Designing a minibinder against a Heteroderinae ribonuclease P

The target was a ribonuclease P protein from Heteroderinae, possibly a single domain of it. Ribonuclease P is known for trimming precursor transfer RNAs.

Target sequence: MMEKRRWRASQGGMEPGKVHKLTVNLEFGGVRVERFTFEDFQALVDSAIGRVLGTSAPTYAVCSFDGHAMRGALLADGADLHILWAALSVYGMHFEQPMAFHLYSVHKQRQIE

The site combined a helical face, including H82, I83, W85, A86, S89 and V90, with a strand from M99 to V106 and a stretch around G13 and M14.

Starting binder, 63 residues: MSEEKKKELIELIEYYLERFEIDMESNLNQFKNSDDFELVEDLYEKSKKDMIELFIKKIKKIL

The two are predicted to dock like this:
Amino acid sequence: MMEKRRWRASQGGMEPGKVHKLTVNLEFGGVRVERFTFEDFQALVDSAIGRVLGTSAPTYAVCSFDGHAMRGALLADGADLHILWAALSVYGMHFEQPMAFHLYSVHKQRQIE
Amino acid sequence: MSEEKKKELIELIEYYLERFEIDMESNLNQFKNSDDFELVEDLYEKSKKDMIELFIKKIKKIL
């Protein structure tokens, strides 16, 4: 008995089982933020996802941050990126500091690089 | 939770949903001729559903 597993067609969409890269711009309101580092970005993303999603948060990795552009990126499975983006989208206040994440790009990561 | 606080929560949720819709429209237009358009569209469509579900859970806990 041969079983063929049909690939779910989200043709050109996010692909489960493949790493995708979400790149965002970071904006702060109110008091000026100086010397925002990769470690600060890591902590901010961890706070946003942890406070919005709690223990149900999927696995992700912060992979880059450019402090001059205020631009950073996350890696996650294609099946999980949408809930992570939802969490970032509703996170508008970090310890009384107004802020926002803005979408810069989303890409499928190459399987072999 | 007071009726006043419930009204404030609903207004905040409506604000975030409206801003998300504006952001989605802007980015879909920005990416409309990009090879990445289908990824951006898929991201926003699914994230909108997630946001609505997260807000519904929050409302149910208060009511």

The binder's second helix made most of the initial contacts, while its first touched target S89 and V90. Every structure and effect described here was computed, and none was measured. Each step was built on the best design so far and compared with it. Swaps always refer to the binder, and the residues touched belong to the target.

Step 1. We begin with L28K and L54F. L28 had no steady contact, and L54 rested against target L53. The ranking hardly moved, so the starting design stayed. K28 remained unengaged, while F54 also reached V52, A86 and V90. A broader hydrophobic contact evidently did not guarantee a gain.

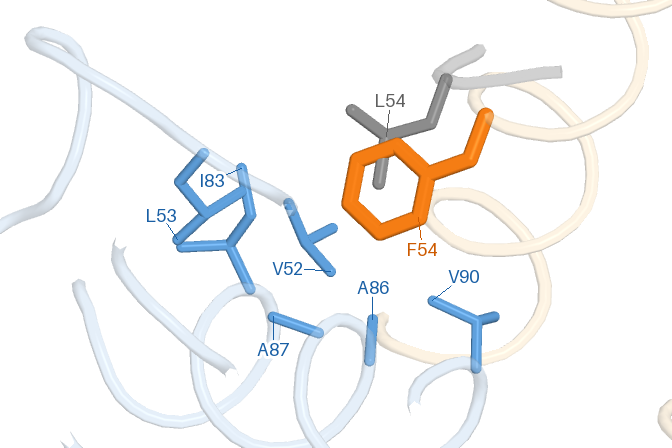
L54F near target V52, L53, A86 and V90, with the old side chain gray, the new one orange and target residues blue. Here and below, any dashes link polar atoms that lie close in one sampled model; the text goes by what most predictions agree on, which may be fewer bonds.

Step 2. Next came N27F and L39I. N27 grazed target L103, while L39 lay against G13, M14 and V106 to K108. The predicted effect was negative. F27 reached L103 through S105, but the binder shifted, I39 touched only H20 and V106, and binder D42 lost its hydrogen bond to M14. Isoleucine branches close to the backbone, which may have suited that spot poorly.

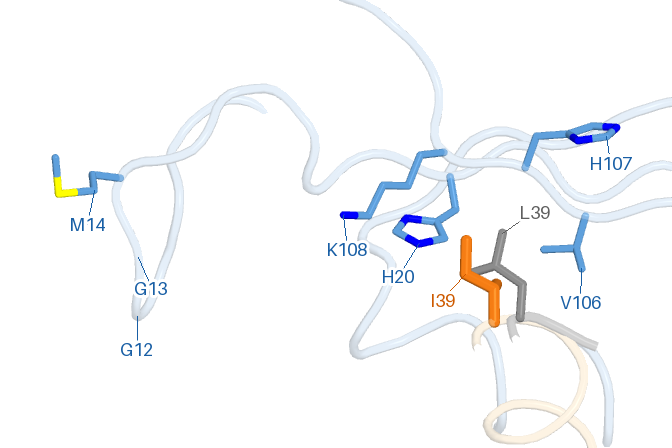
L39I near target G13, M14, H20 and V106.

Step 3. N27F was then paired with L54F, replacing a light touch on target L103 and a contact with L53. This design ranked worse. F27 met L103 and Y104, and F54 spread over the patch around A86, although binder Y44 left W85. These contacts offered no clear explanation.

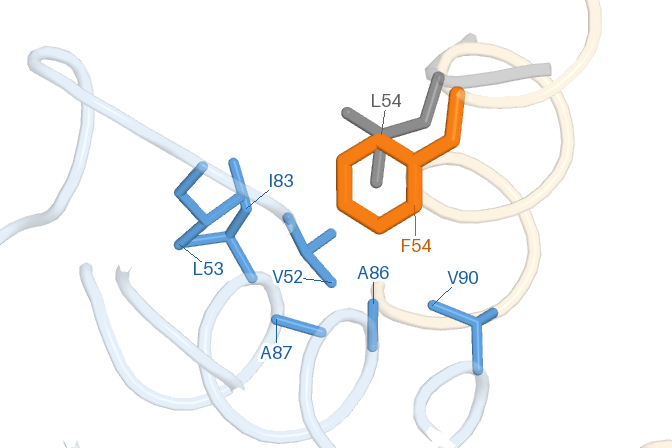
L54F beside target V52, L53, I83, A86 and V90.

Step 4. In E3K and D50V, the old E3 had no steady partner, while D50 hydrogen-bonded to target H82 and the backbone of I83. Predicted binding was essentially unchanged, and neither swap was kept. K3 stayed free, and V50 sat against I83 and A86. Nonpolar packing may have offset the missing hydrogen bonds.

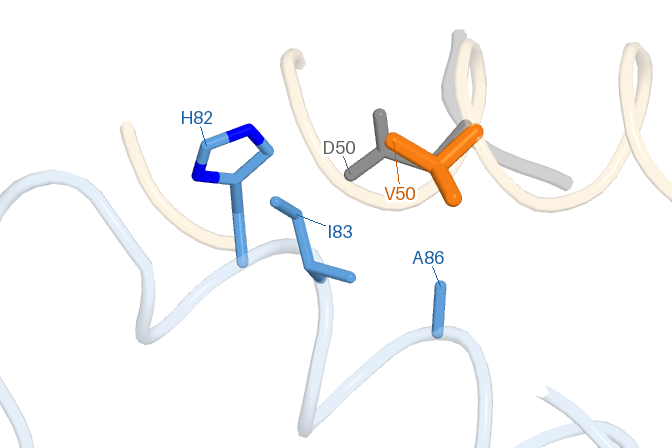
D50V beside target H82, I83 and A86.

Step 5. F20M and L39T replaced a ring on target S89 and the leucine spanning G13 to K108. The result was a predicted loss. M20 found no steady partner, and T39 retained just G13 and V106. Either reduction in packing could have been responsible.

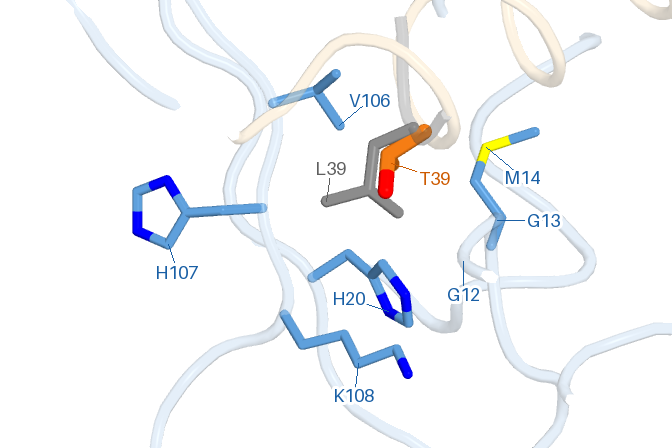
L39T near target G13, M14 and V106 to K108.

Step 6. D23F and N27F changed two polar residues on the first helix, which had only brushed target W85 and L103, respectively. The pair was predicted to bind better and became the best design so far. Both rings met W85, with F23 also on S89 and F27 on L103, and binder Y15 gained hydrogen bonds to the backbone of V90 and G92. Covering the large tryptophan probably helped. N27F had lost with other partners, so F23 or the combination seemed important.

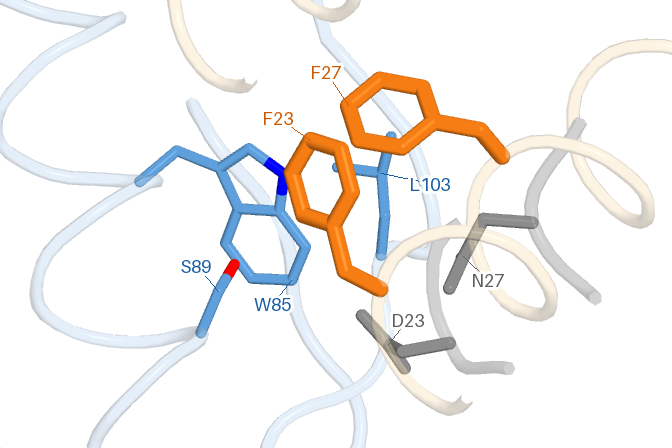
D23F and N27F near target W85, S89 and L103, with the old binder laid onto the new pose.

Step 7. With both phenylalanines in place, we come to S47D and D50H. S47 hydrogen-bonded to the target's H82 backbone and touched W85, while D50 bonded to H82 and I83. A large predicted loss followed. No reliable binding arrangement emerged, so the cause was uncertain. A new charge and a bulky ring may have fitted badly against this helix.

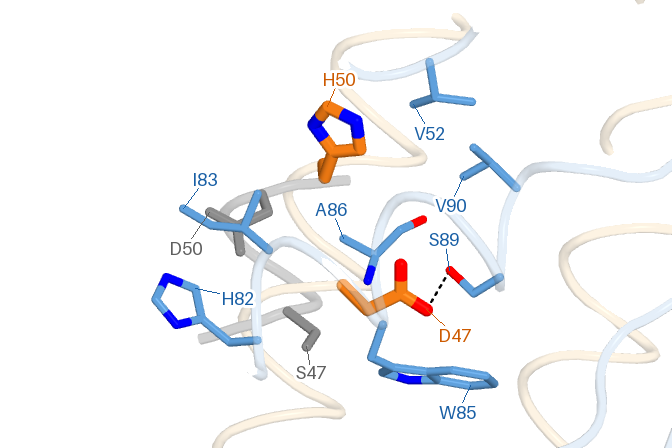
S47D and D50H near target H82, I83, W85 and A86.

Step 8. E38Y and S47Y replaced a glutamate on target G12 and that same serine by H82 and W85. The design ranked far worse. Y38 stayed on G12, and Y47 reached W85, A86 and S89, hydrogen-bonding to the last. However, binder F23 lost S89 and binder R19 lost its bond to Y91. The tyrosine at 47 may have crowded the first helix.

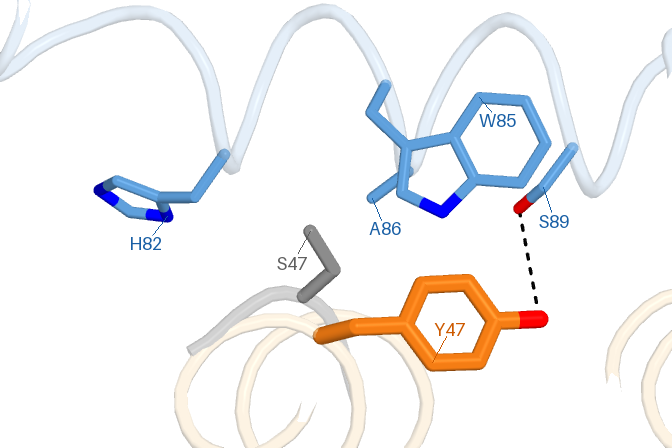
S47Y beside target H82, W85, A86 and S89.

Step 9. Then came V40I and D42Q. V40 scarcely reached target V106, while D42 touched G13 and hydrogen-bonded to the M14 backbone. The predicted effect was strongly negative. The model could not place the binder with confidence. Disturbing the aspartate's bond was one possible cause, but the swaps were not tested separately.

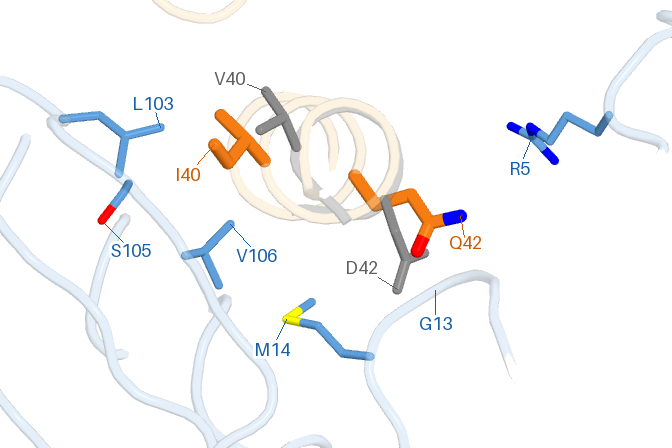
V40I and D42Q near target G13, M14 and V106, with the variant laid onto the earlier pose.

Step 10. Y15E and F27H replaced the tyrosine bonded to the backbone of target V90 and G92, and the ring on W85 and L103. This variant was predicted to bind much worse. The binder moved, and neither new residue held a steady contact. Losing two attachments along the first helix at once probably loosened it.

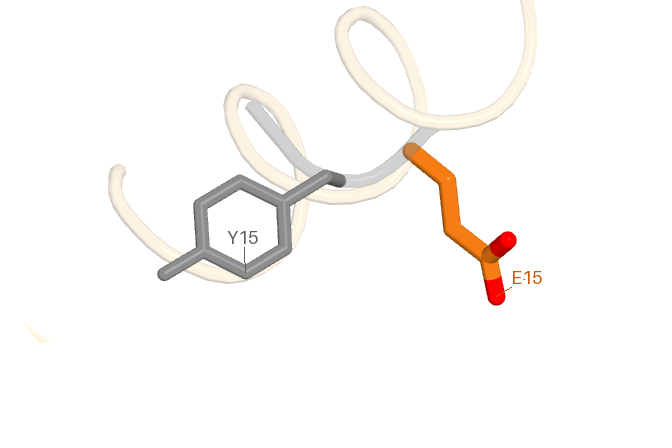
Y15E, with the old binder laid onto the new pose and no target residue close enough to draw.

Step 11. Now consider R19F and E41Q. R19 touched target V90 and hydrogen-bonded to the backbone of S89 and Y91, whereas E41 had no steady partner. The predicted loss was large. Q41 stayed unengaged and F19 touched only S89, while binder Y15 lost its bonds and binder F23 left W85. A phenyl ring cannot donate hydrogen bonds as arginine does, which likely mattered here.

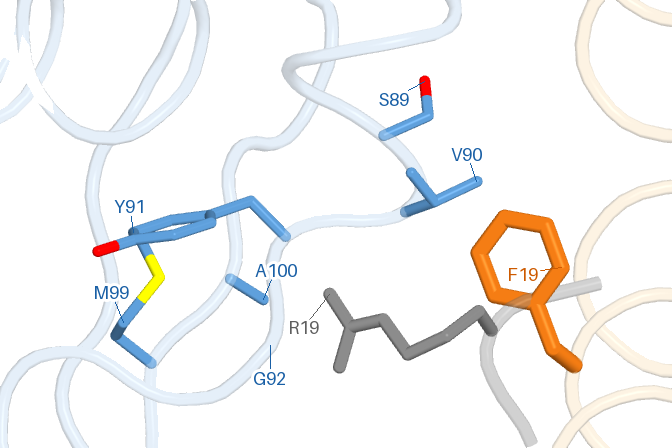
R19F near target S89, V90, Y91 and G92.

Step 12. Q30L and L39A followed. Q30 lay on target L103 and Y104, bonding to the latter's backbone, and L39 still spanned G13, M14 and V106 to K108. The predicted effect was positive, making this the best design so far, and both swaps were carried forward. L30 packed against L103 and S105, while A39 touched only G13. Leucine may have suited the strand's nonpolar surface, and alanine may have let the helices settle, though neither was tested alone.

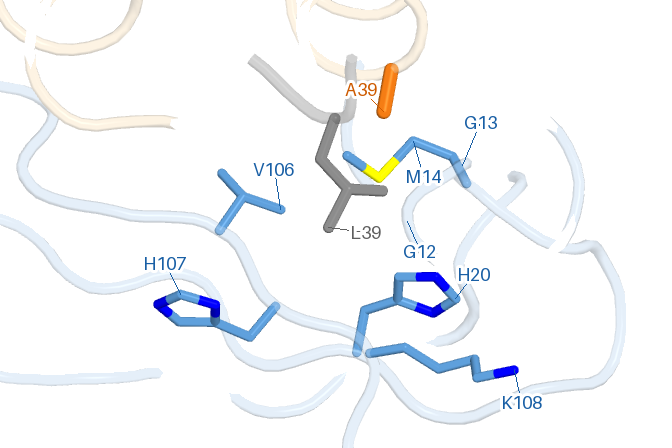
L39A near target G13, M14 and V106 to K108.

Step 13. L30Q and A39I revisited those positions, which now touched target L103 and S105, and G13, respectively. The design ranked much worse. I39 reached G13, V106 and H107, but the binder shifted, Q30 had no steady contact, and binder Y15 lost its bonds. As in steps 2 and 5, early branching at 39 accompanied a loss, suggesting an awkward fit.

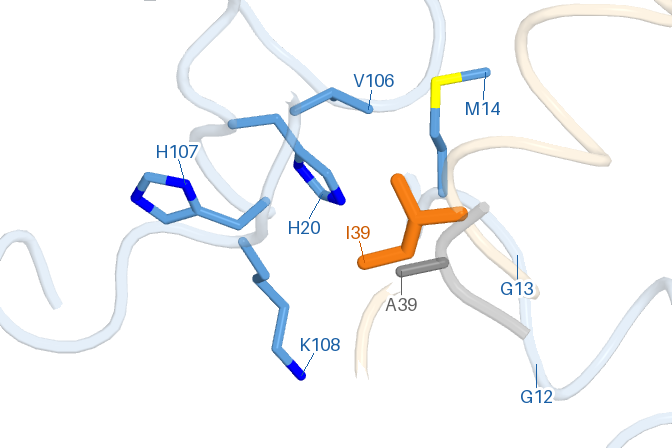
A39I near target G13, V106 and H107, with the old binder laid onto the new pose.

Step 14. F27R and L30F changed the ring on target W85 and L103, and the leucine on L103 and S105. The predicted effect was neutral, so the step 12 design stayed. R27 made no steady contact, but F30 covered L103 through S105, and binder L43 and Y44 met W85. Those neighbors may have compensated for the missing ring.

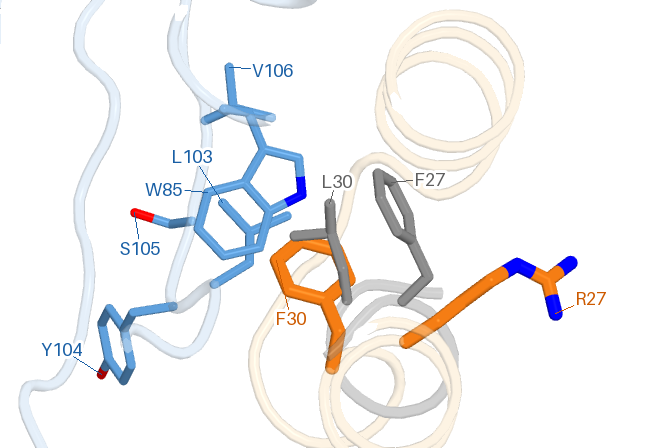
F27R and L30F near target W85, L103, Y104 and S105.

Step 15. F23I and D36G replaced the other ring on target W85 and a loop aspartate that skimmed Q11 to G13. Predicted binding fell sharply. I23 touched S89 instead of W85, and G36 had no steady partner. Poorer coverage of the tryptophan, a more flexible loop, or both could have accounted for it.

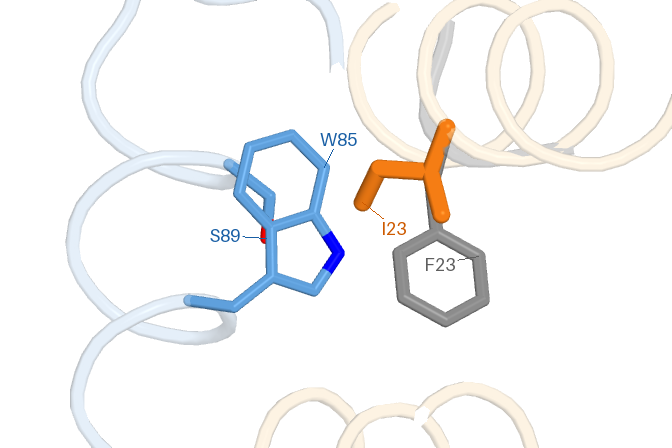
F23I beside target W85 and S89.

Step 16. D36N and M51L altered that same loop residue and a methionine on target V90. The design ranked about the same and was not adopted. N36 still skimmed Q11 to G13, and L51 still met V90. Both swaps roughly preserved size, which probably explained the tolerance.

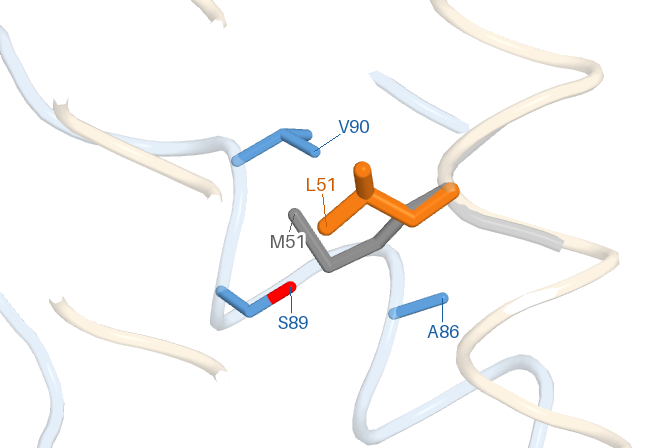
M51L near target A86, S89 and V90.

Step 17. D36Q came with L54M. D36 lay lightly against the target near G12, and L54 now packed on V52, A86 and V90. The outcome was a large predicted loss. With no dependable model of the complex, contacts could not explain it. Since 54 had tolerated phenylalanine in step 1, the longer side chain at 36 was a suspect, though methionine was not cleared.

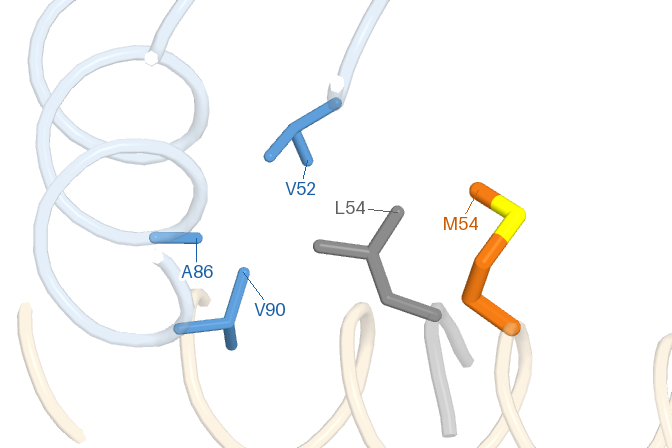
L54M near target V52, A86 and V90, with the variant laid onto the earlier pose.

Step 18. K46Q and M51K replaced a lysine against target H82 and the methionine against V90. The pair ranked far worse. Again the binder's placement was uncertain. Leucine had been tolerated at 51, so putting a charge beside the nonpolar valine was a plausible cost.

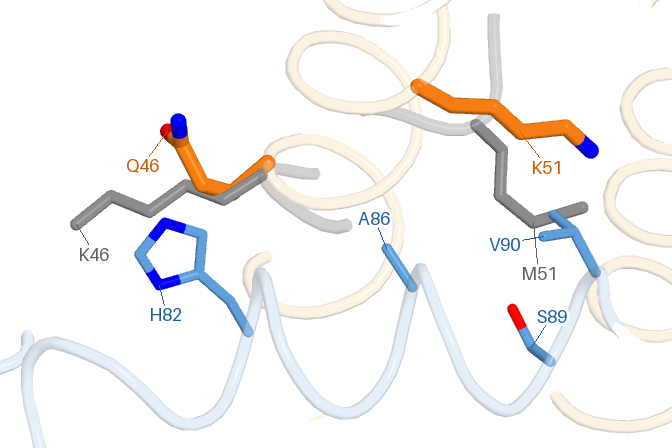
K46Q and M51K near target H82, A86 and V90.

Step 19. D36Q and K46Q were combined, changing the light contact near target G12 and the contact with H82. The predicted effect was strongly negative, and no trustworthy complex was obtained. Each swap had appeared in another large loss, but never alone, so either or both could have been harmful.

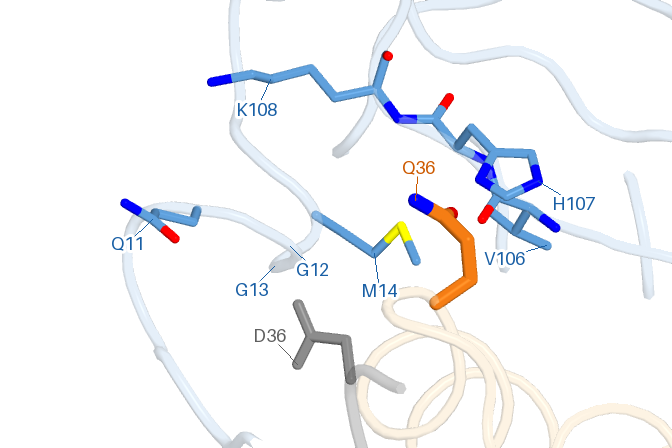
D36Q near target Q11, G12 and G13, with the variant laid onto the earlier pose.

The best design overall came from step 12 and carried D23F, N27F, Q30L and L39A. It ranked far better than the start, with a confidently predicted interface.

Final binder: MSEEKKKELIELIEYYLERFEIFMESFLNLFKNSDDFEAVEDLYEKSKKDMIELFIKKIKKIL

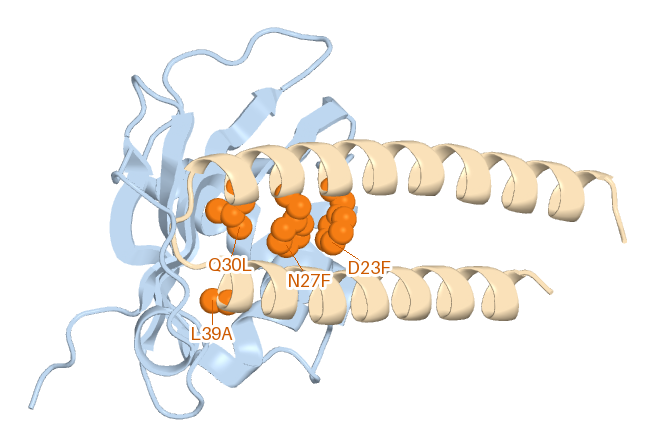
The final complex, with the target pale blue, the binder pale orange and side chains that differ from the start as orange spheres.

So what did this target want? On the binder's first helix, the predictions favored hydrophobic cover for target W85 and L103, supplied by F23, F27 and L30. The ring at 27 was dispensable when 30 became aromatic. They also favored hydrogen-bond donors, binder Y15 and R19, facing the target backbone around V90, G92 and M99.

On the second helix, the preferred design had a small alanine at 39 against target G13, and L43, K46 and a compact S47 around target H82. Binder position 50 accepted aspartate or valine, while nonpolar residues at 51 and 54 covered the patch around target V90. Loop position 36 accepted aspartate or asparagine.

The predictions argued against isoleucine or threonine at 39, bulk or charge at 47, lysine at 51, glycine or glutamine at 36, and replacing Y15, R19, F23, D42 or K46 as tried here. Because swaps came in pairs, each warning remained an inference.